The target is a DUF2158 domain-containing protein with the sequence: MSKSARKPIFKIGDIVYLVSGGPAMAVQEPLINTYNEFTGDYYCQWFSGRKHERARFPEESLTATNPKP

The starting design is a 91-residue minibinder with the sequence: NNSANSPAGYRRRVLEQLRLARDAHRDEGAPREDVVIYLRFIVRLARKSPDRRFARRAVTGTERIIAALESGRESDAAVTRRLDRLIRALA

Predicted structure:
């Protein structure tokens, strides 16, 4: 067990964006493996017009600052 | 204190999420099933607030709106009014 295990920088309910731009998304949960370690991915949700969407994104693709304000 | 884990941080996020759900329902015509999925997430988020009074009010209010949506007995306008009222009450 490594003491340098990766820790998530986003929390449930944080508003995030894809670094390439896109809609505001809510962090639903960071993904944790069976060893209670953060995998580097999050489930996020948003509305695309009228449709509710949910997808998994790596932390590196997300930013807290809207890249296209 | 407006940190993400403070009472103010949870209040901000819950209100923002409620407004997103209300806008999707009212403005985009999101199906009730999709709105319910989103509102259930809001219940989970609200439960994490260290402000127990806020959490209770937000959870109870949101769960009543879920019930209204699932019942099929209330118009979309009536549901929108419930969402608006809850947002004002929690603000």
């Amino acid at each position: 067990m490594s003491k340098s295990a990766r820790k998530p920088i986003f929390k449930i309910g944080d508003i995030v964006y894809l670094v390439s731009g896109g809609p505001a998304m809510a962090v639903q949960e960071p993904l944790i493996n069976t060893y209670n370690e953060f995998t580097g991915d999050y489930y996020c949700q948003w509305f695309s017009g009228r449709k509710h969407e949910r997808a998994r994104f790596p932390e590196e693709s997300l930013t807290a600052t809207n890249p296209k304000p | 204190n407006n940190s993400a884990n403070s009472p103010a941080g949870y209040r901000r996020r819950v209100l923002e999420q409620l407004r997103l759900a209300r806008d999707a329902h009212r403005d985009e015509g999101a199906p009730r099933e999709d709105v319910v999925i989103y509102l259930r997430f809001i219940v989970r988020l609200a439960r994490k607030s260290p402000d127990r009074r806020f959490a209770r009010r937000a959870v109870t209010g949101t769960e009543r709106i879920i019930a209204a949506l699932e019942s099929g007995r209330e118009s979309d306008a009536a549901v929108t009014r419930r969402l608006d009222r809850l947002i004002r009450a929690l603000a």

The site spans strands and loops of the target. It runs from Lys11, Ile12, Gly13, Asp14 and Ile15, across Ala26, Gln28 and Gln45, to Phe47, Arg50, Lys51 and His52. The binder meets it mainly with its first two helices and the loop between them. Each step makes one edit to the best design so far. All structures and effects on binding described here come from calculation, not from experiment.

## Step 1: Ala30His

What happens when Ala30His puts a ring into the loop between the binder's helices?

The design is predicted to bind more weakly. Ala30 rests against the target's Phe47 and Arg50, whereas the histidine variant cannot be placed on the target reliably. The space may be too tight for a ring.

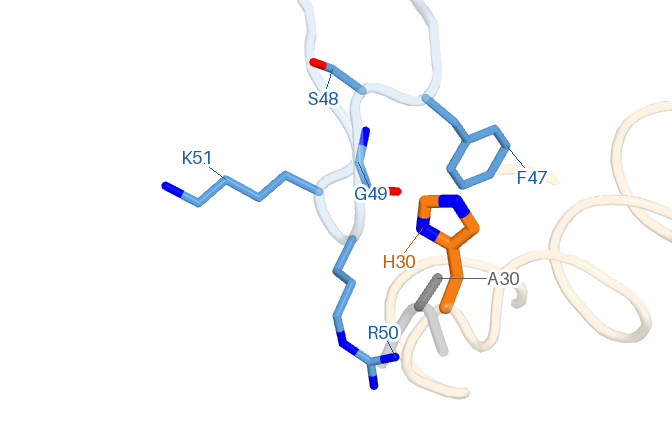
Ala30His near target Phe47 and Arg50, with the old side chain in gray, the new one in orange and the target's residues in blue. In every panel, a dashed line is a polar contact in that particular model; the text follows the consensus of the predictions, so the two can differ.

## Step 2: Ala30Glu

How does an acid at the same position, Ala30Glu, fare?

The calculation disfavors it. Glutamate might seem a natural partner for the target's Arg50, but no dependable binding arrangement emerges. Both replacements are larger and more polar than alanine, which suggests that a small nonpolar residue suits this spot. Ala30 stays.

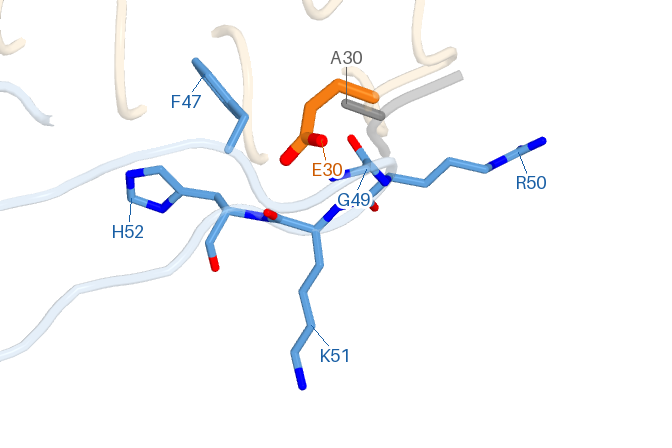
Ala30Glu beside target Phe47, Arg50 and Lys51.

## Step 3: Phe41Thr

What does Phe41Thr, in the binder's second helix, do?

It is expected to reduce affinity and is set aside. The phenylalanine lies across the target's Ile12, Gly13, Ala26, Gln28 and Gln45. Threonine is probably too small to cover that surface, although the modelled complex is too uncertain to show its contacts.

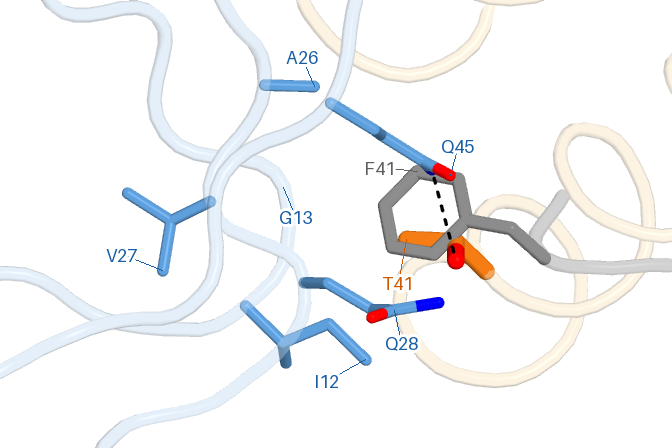
Phe41Thr among target Ile12, Gly13, Ala26, Gln28 and Gln45.

## Step 4: Phe41Asn

What if the ring gives way to an amide, as in Phe41Asn?

Weaker binding is again predicted, so Phe41 remains. Asparagine could in principle hydrogen-bond to the target's Gln28 or Gln45, but the binder's placement becomes unreliable. Like threonine, it lacks the broad nonpolar face that this patch appears to need.

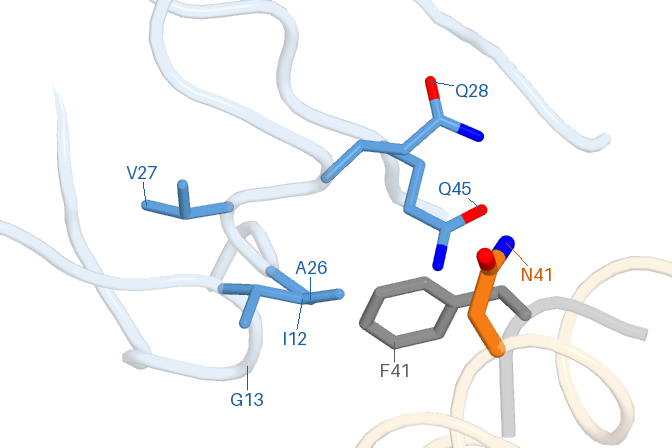
Phe41Asn facing target Ile12, Gln28 and Gln45.

## Step 5: Arg13Leu

What is the effect of Arg13Leu, which removes a charge from the binder's first helix?

Predicted affinity is about the same, and the edit is not kept. Arg13 makes a salt bridge with the target's Asp14, hydrogen-bonds to the Ile12 backbone and touches Gly13. Leucine retains only the Gly13 contact. A new hydrogen bond from the backbone of binder Ala4 to target Lys11 may offset the losses.

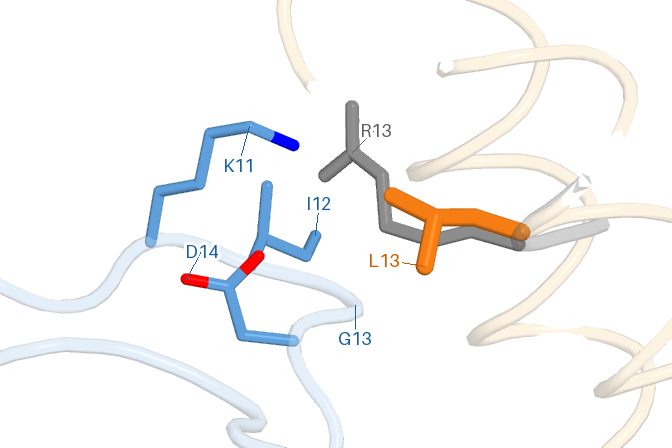
Arg13Leu beside target Lys11, Ile12, Gly13 and Asp14.

## Step 6: Tyr38Leu

How does the design respond to Tyr38Leu in its second helix?

It is predicted to bind more weakly, so Tyr38 stays. The tyrosine nestles against the target's Gln45, Phe47 and His52, while the leucine variant yields no trustworthy complex. Hydrophobic character alone seems insufficient among these aromatic neighbours.

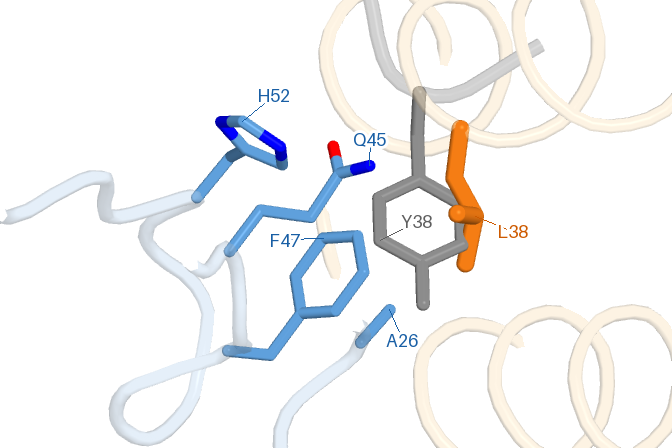
Tyr38Leu with target Ala26, Gln45, Phe47 and His52.

## Step 7: Asp34Trp

What comes of Asp34Trp, early in the binder's second helix?

The edit is disfavored by the calculation and dropped. Asp34 sits against the target's His52 and hydrogen-bonds to its backbone. With tryptophan, the binding mode is unresolved. The bulky indole has no oxygen to accept such a bond and may also crowd the site.

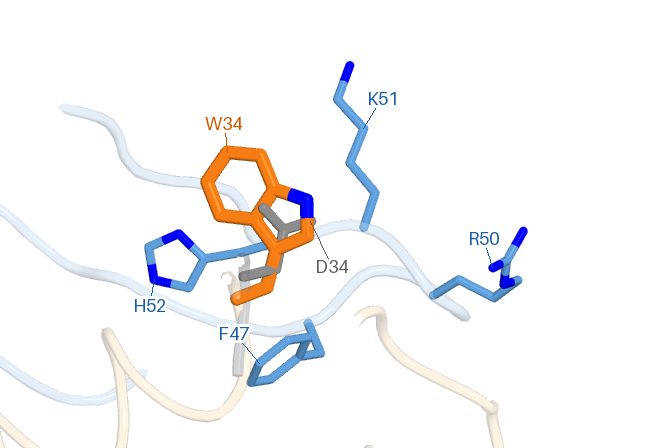
Asp34Trp near target Phe47, Arg50, Lys51 and His52.

## Step 8: Gln17Asn

What follows when Gln17Asn shortens a side chain in the binder's first helix?

The design is predicted to bind far more tightly and becomes the best design so far. Gln17 only grazes the target's Gly13, Ile15 and Ala26, but Asn17 hydrogen-bonds to the Gly13 backbone. Glycine leaves its backbone accessible, and the shorter amide seems to have the reach to meet it.

Elsewhere, binder Ile37 gains contact with target His52, and binder Tyr38 with target Ala26. The salt bridge from binder Arg13 to target Asp14 is lost, another hint that it is dispensable.

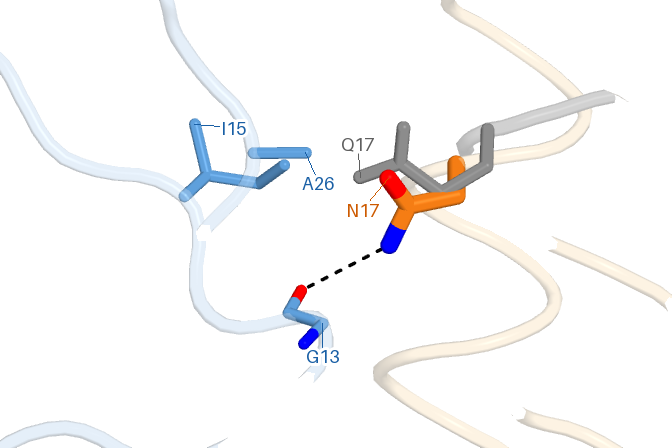
Gln17Asn beside target Gly13, Ile15 and Ala26.

## Step 9: His25Phe

With Asn17 in place, what does His25Phe in the first helix do?

It leaves the expected affinity essentially unchanged and is not adopted. Neither side chain makes lasting contact with the target, so the more hydrophobic ring apparently has nothing there to bury.

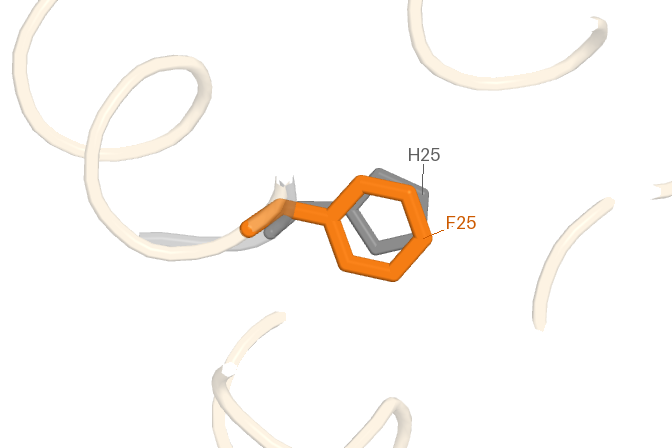
His25Phe, with no target residue near enough to be drawn.

## Step 10: Pro31Gly

How does Pro31Gly, in the binder's connecting loop, turn out?

It is expected to enhance affinity, and it joins Asn17 in the best design so far. Proline leans on the target's Arg50, whereas glycine forms a backbone-to-backbone hydrogen bond with it. Glycine has the backbone NH that proline lacks, along with more freedom to turn, and either could allow this pairing. Binder Asp34 also gains contact with target Lys51, while binder Ala30 loses touch with target Arg50.

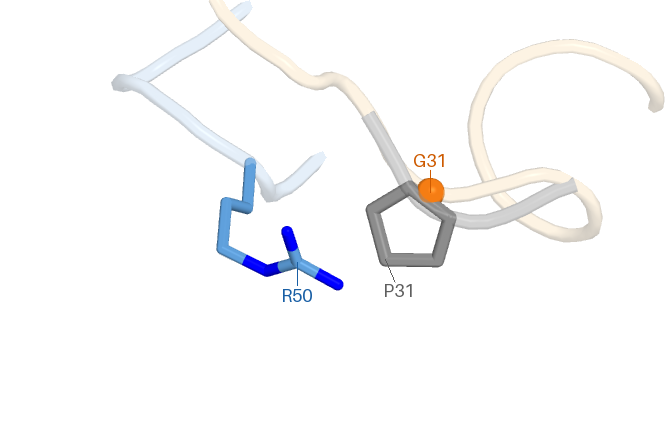
Pro31Gly next to target Arg50.

## Step 11: Gly29Ala

What does adding a methyl group to the same loop, Gly29Ala, bring?

The calculation shows no clear preference, so Gly29 stays. Glycine only brushes the target's Arg50 at this stage, and alanine hydrogen-bonds to it through its own backbone. However, binder Tyr38 loses contact with target His52, so gain and loss may cancel.

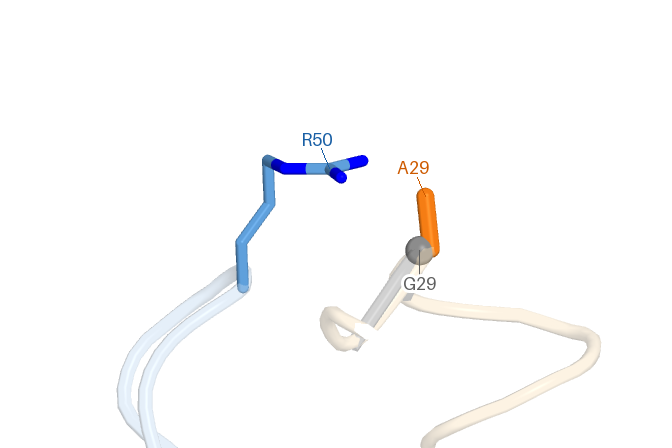
Gly29Ala next to target Arg50.

## Step 12: Phe41Thr revisited

How does Phe41Thr fare now that the binder carries Asn17 and Gly31?

It is still predicted to bind more weakly than the best design so far. This time the contacts can be read: threonine touches the target's Ile12 and Gln28 and hydrogen-bonds to Gln45, but gives up the ring's packing against Gly13 and Gln45. Binder Leu20 also parts from target Ala24. The new bond apparently cannot repay the lost surface, and Phe41 is retained.

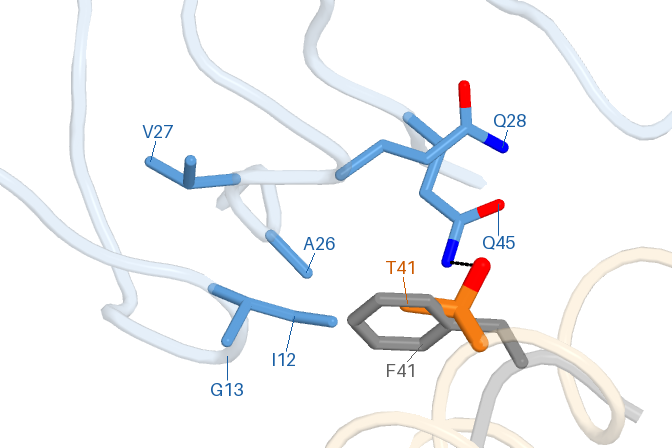
Phe41Thr in the updated binder, with target Ile12, Gly13, Gln28 and Gln45.

## Step 13: Asp34Asn

What happens when Asp34Asn swaps an acid in the second helix for its amide?

Affinity is expected to fall, so Asp34 stays. The aspartate now forms a salt bridge with the target's Lys51 as well as its bond to the His52 backbone. Asparagine still touches both residues and hydrogen-bonds to the backbones of Arg50 and His52, but cannot form the salt bridge. Charge therefore seems to matter here, which also fits the result with neutral tryptophan.

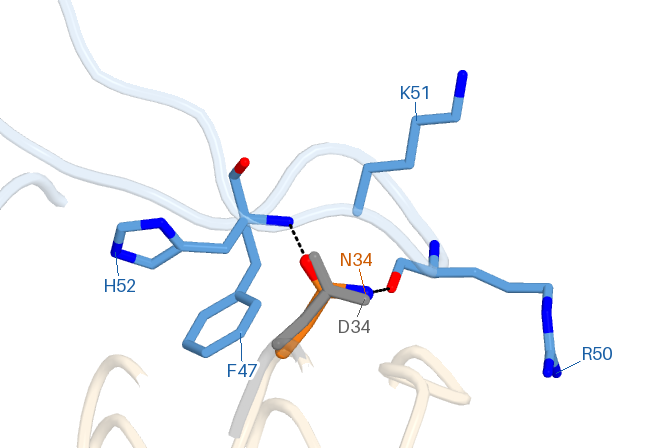
Asp34Asn beside target Arg50, Lys51 and His52.

## Step 14: Lys48Arg

What does Lys48Arg, farther along the binder's second helix, do?

The variant is predicted to bind about as tightly and is not carried forward. Both side chains lie against the target's Ile12. Each has a long aliphatic stem, which probably serves that contact whichever charged group ends it.

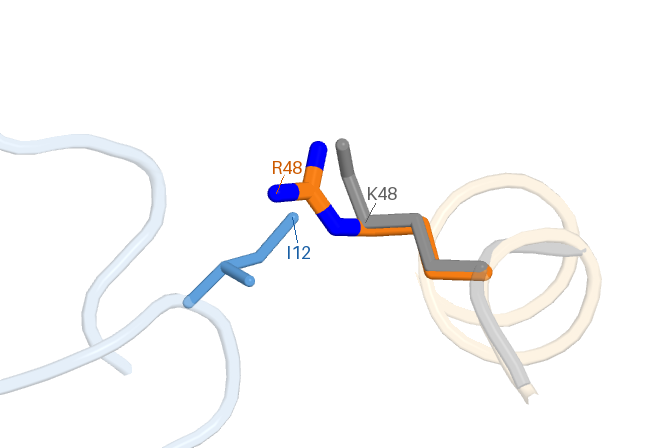
Lys48Arg against target Ile12.

## Step 15: Arg44Gln

How does removing a positive charge from that helix, Arg44Gln, play out?

Computed binding hardly moves, and Arg44 remains. Arginine only skims the target's Gln28, and glutamine makes no persistent contact, so there seems to be little to lose.

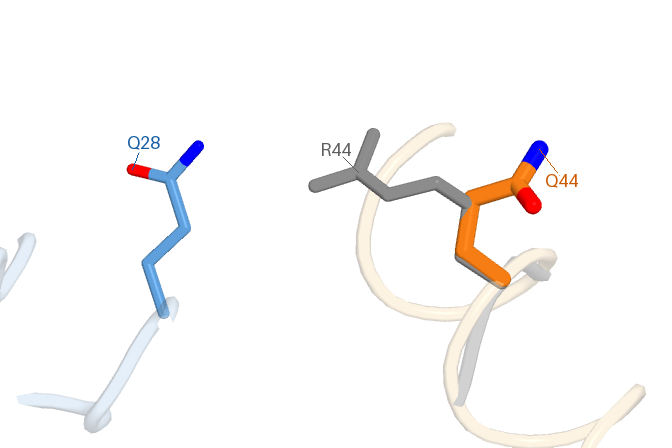
Arg44Gln near target Gln28.

## Step 16: Asn17Ser

What results when Asn17Ser shortens binder position 17 further?

The design is predicted to bind far more weakly, so Asn17 is kept. The hydrogen bond to the backbone of the target's Gly13 disappears, leaving only a glancing contact. Serine is probably too short to make it, just as glutamine appears too long. All three are polar, so geometry is the likely distinction.

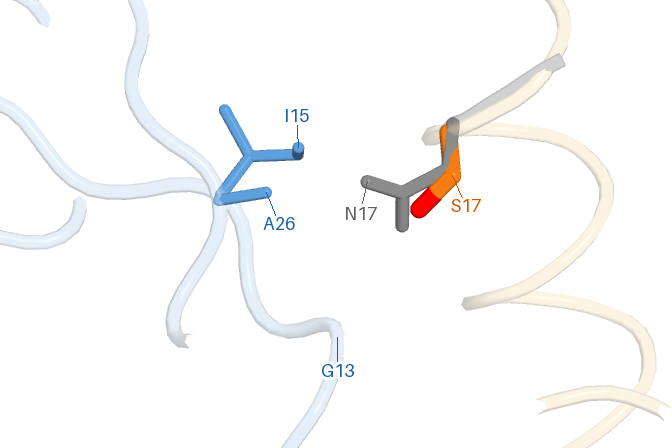
Asn17Ser beside target Gly13, Ile15 and Ala26.

## Step 17: Tyr38Glu

What is the effect of Tyr38Glu, which places an acid in the second helix?

The calculation disfavors it, and it is discarded. Tyr38 now contacts the target's Ala26, Gln45, Phe47 and His52. Glutamate hydrogen-bonds to Gln45 and touches Phe47, but no longer meets Ala26 or His52. Together with the leucine result, this suggests that the broad aromatic side chain is what suits the position.

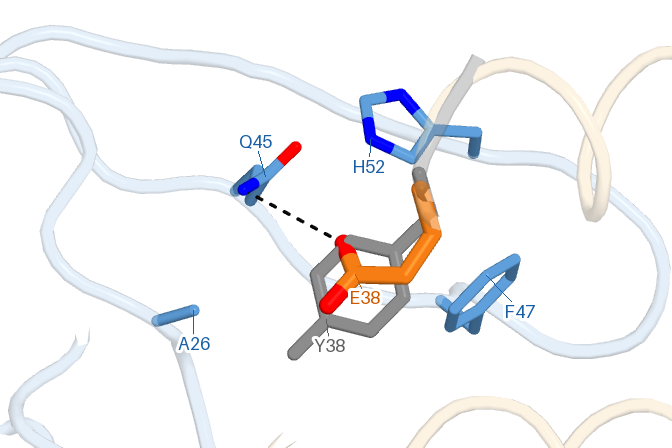
Tyr38Glu among target Ala26, Gln45, Phe47 and His52.

## Step 18: Asn5Asp

What does Asn5Asp do in the loop near the binder's N-terminus?

No real change in affinity is expected, and Asn5 stays. Either residue makes only marginal contact with the target's Lys11, and no salt bridge appears. The loop may be too mobile or exposed to hold the opposite charges together.

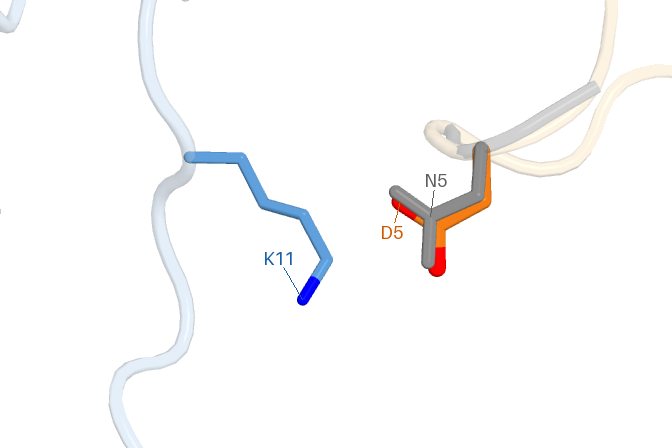
Asn5Asp near target Lys11.

## Step 19: Leu20Ile

How does Leu20Ile, which moves a side-chain branch in the first helix, fare?

Predicted binding stays about level, so Leu20 is retained. Leucine contacts the target's Ala24 and Phe47, while isoleucine keeps Phe47 and trades Ala24 for Ile15. Binder Phe41 also picks up target Val27. The two nonpolar arrangements appear roughly equivalent.

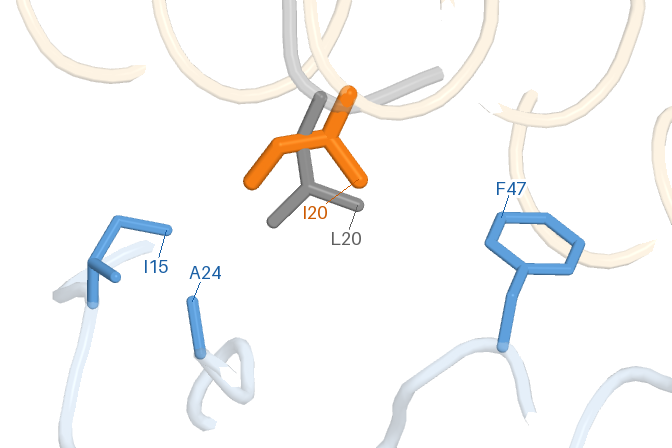
Leu20Ile with target Ile15, Ala24 and Phe47.

## What the target wants

The best design overall carries Gln17Asn and Pro31Gly. It is predicted to bind far more tightly than the starting design, and its interface is modelled with confidence.

Its sequence is: NNSANSPAGYRRRVLENLRLARDAHRDEGAGREDVVIYLRFIVRLARKSPDRRFARRAVTGTERIIAALESGRESDAAVTRRLDRLIRALA

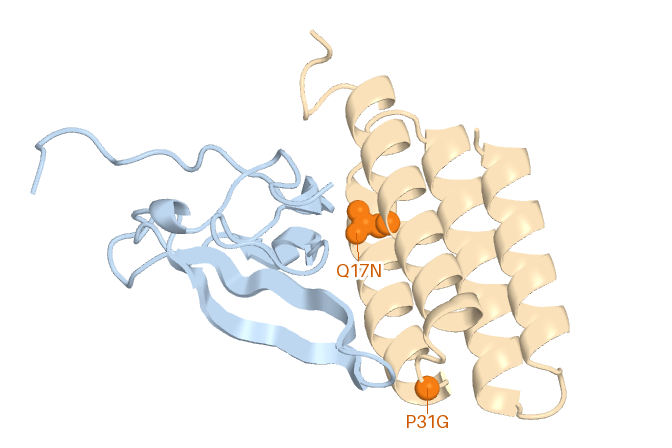
The final complex, with the target in pale blue, the binder in pale orange and the edited positions, Gln17Asn and Pro31Gly, as orange spheres.

The predictions favor a binder that covers the target's strands with aromatic rings: Phe41 over target Ile12, Gly13, Gln28 and Gln45, and Tyr38 over target Ala26, Gln45, Phe47 and His52. Beside them, binder position 20 accepts leucine or isoleucine against target Phe47, and position 30 does best with alanine among the residues tried.

They also favor well-placed hydrogen bonds to the target's backbone. Asparagine at binder position 17 reaches target Gly13, glycine at 31 pairs with target Arg50, and aspartate at 34 bonds to target His52 while matching the charge of Lys51. The edits tried at binder positions 5, 13, 25, 29, 44 and 48 make little predicted difference.

The calculations argue against smaller, nonaromatic side chains at 38 and 41, even ones that add a hydrogen bond. They also disfavor larger polar residues at 30, loss of the acid at 34, and a side chain longer or shorter than asparagine at 17.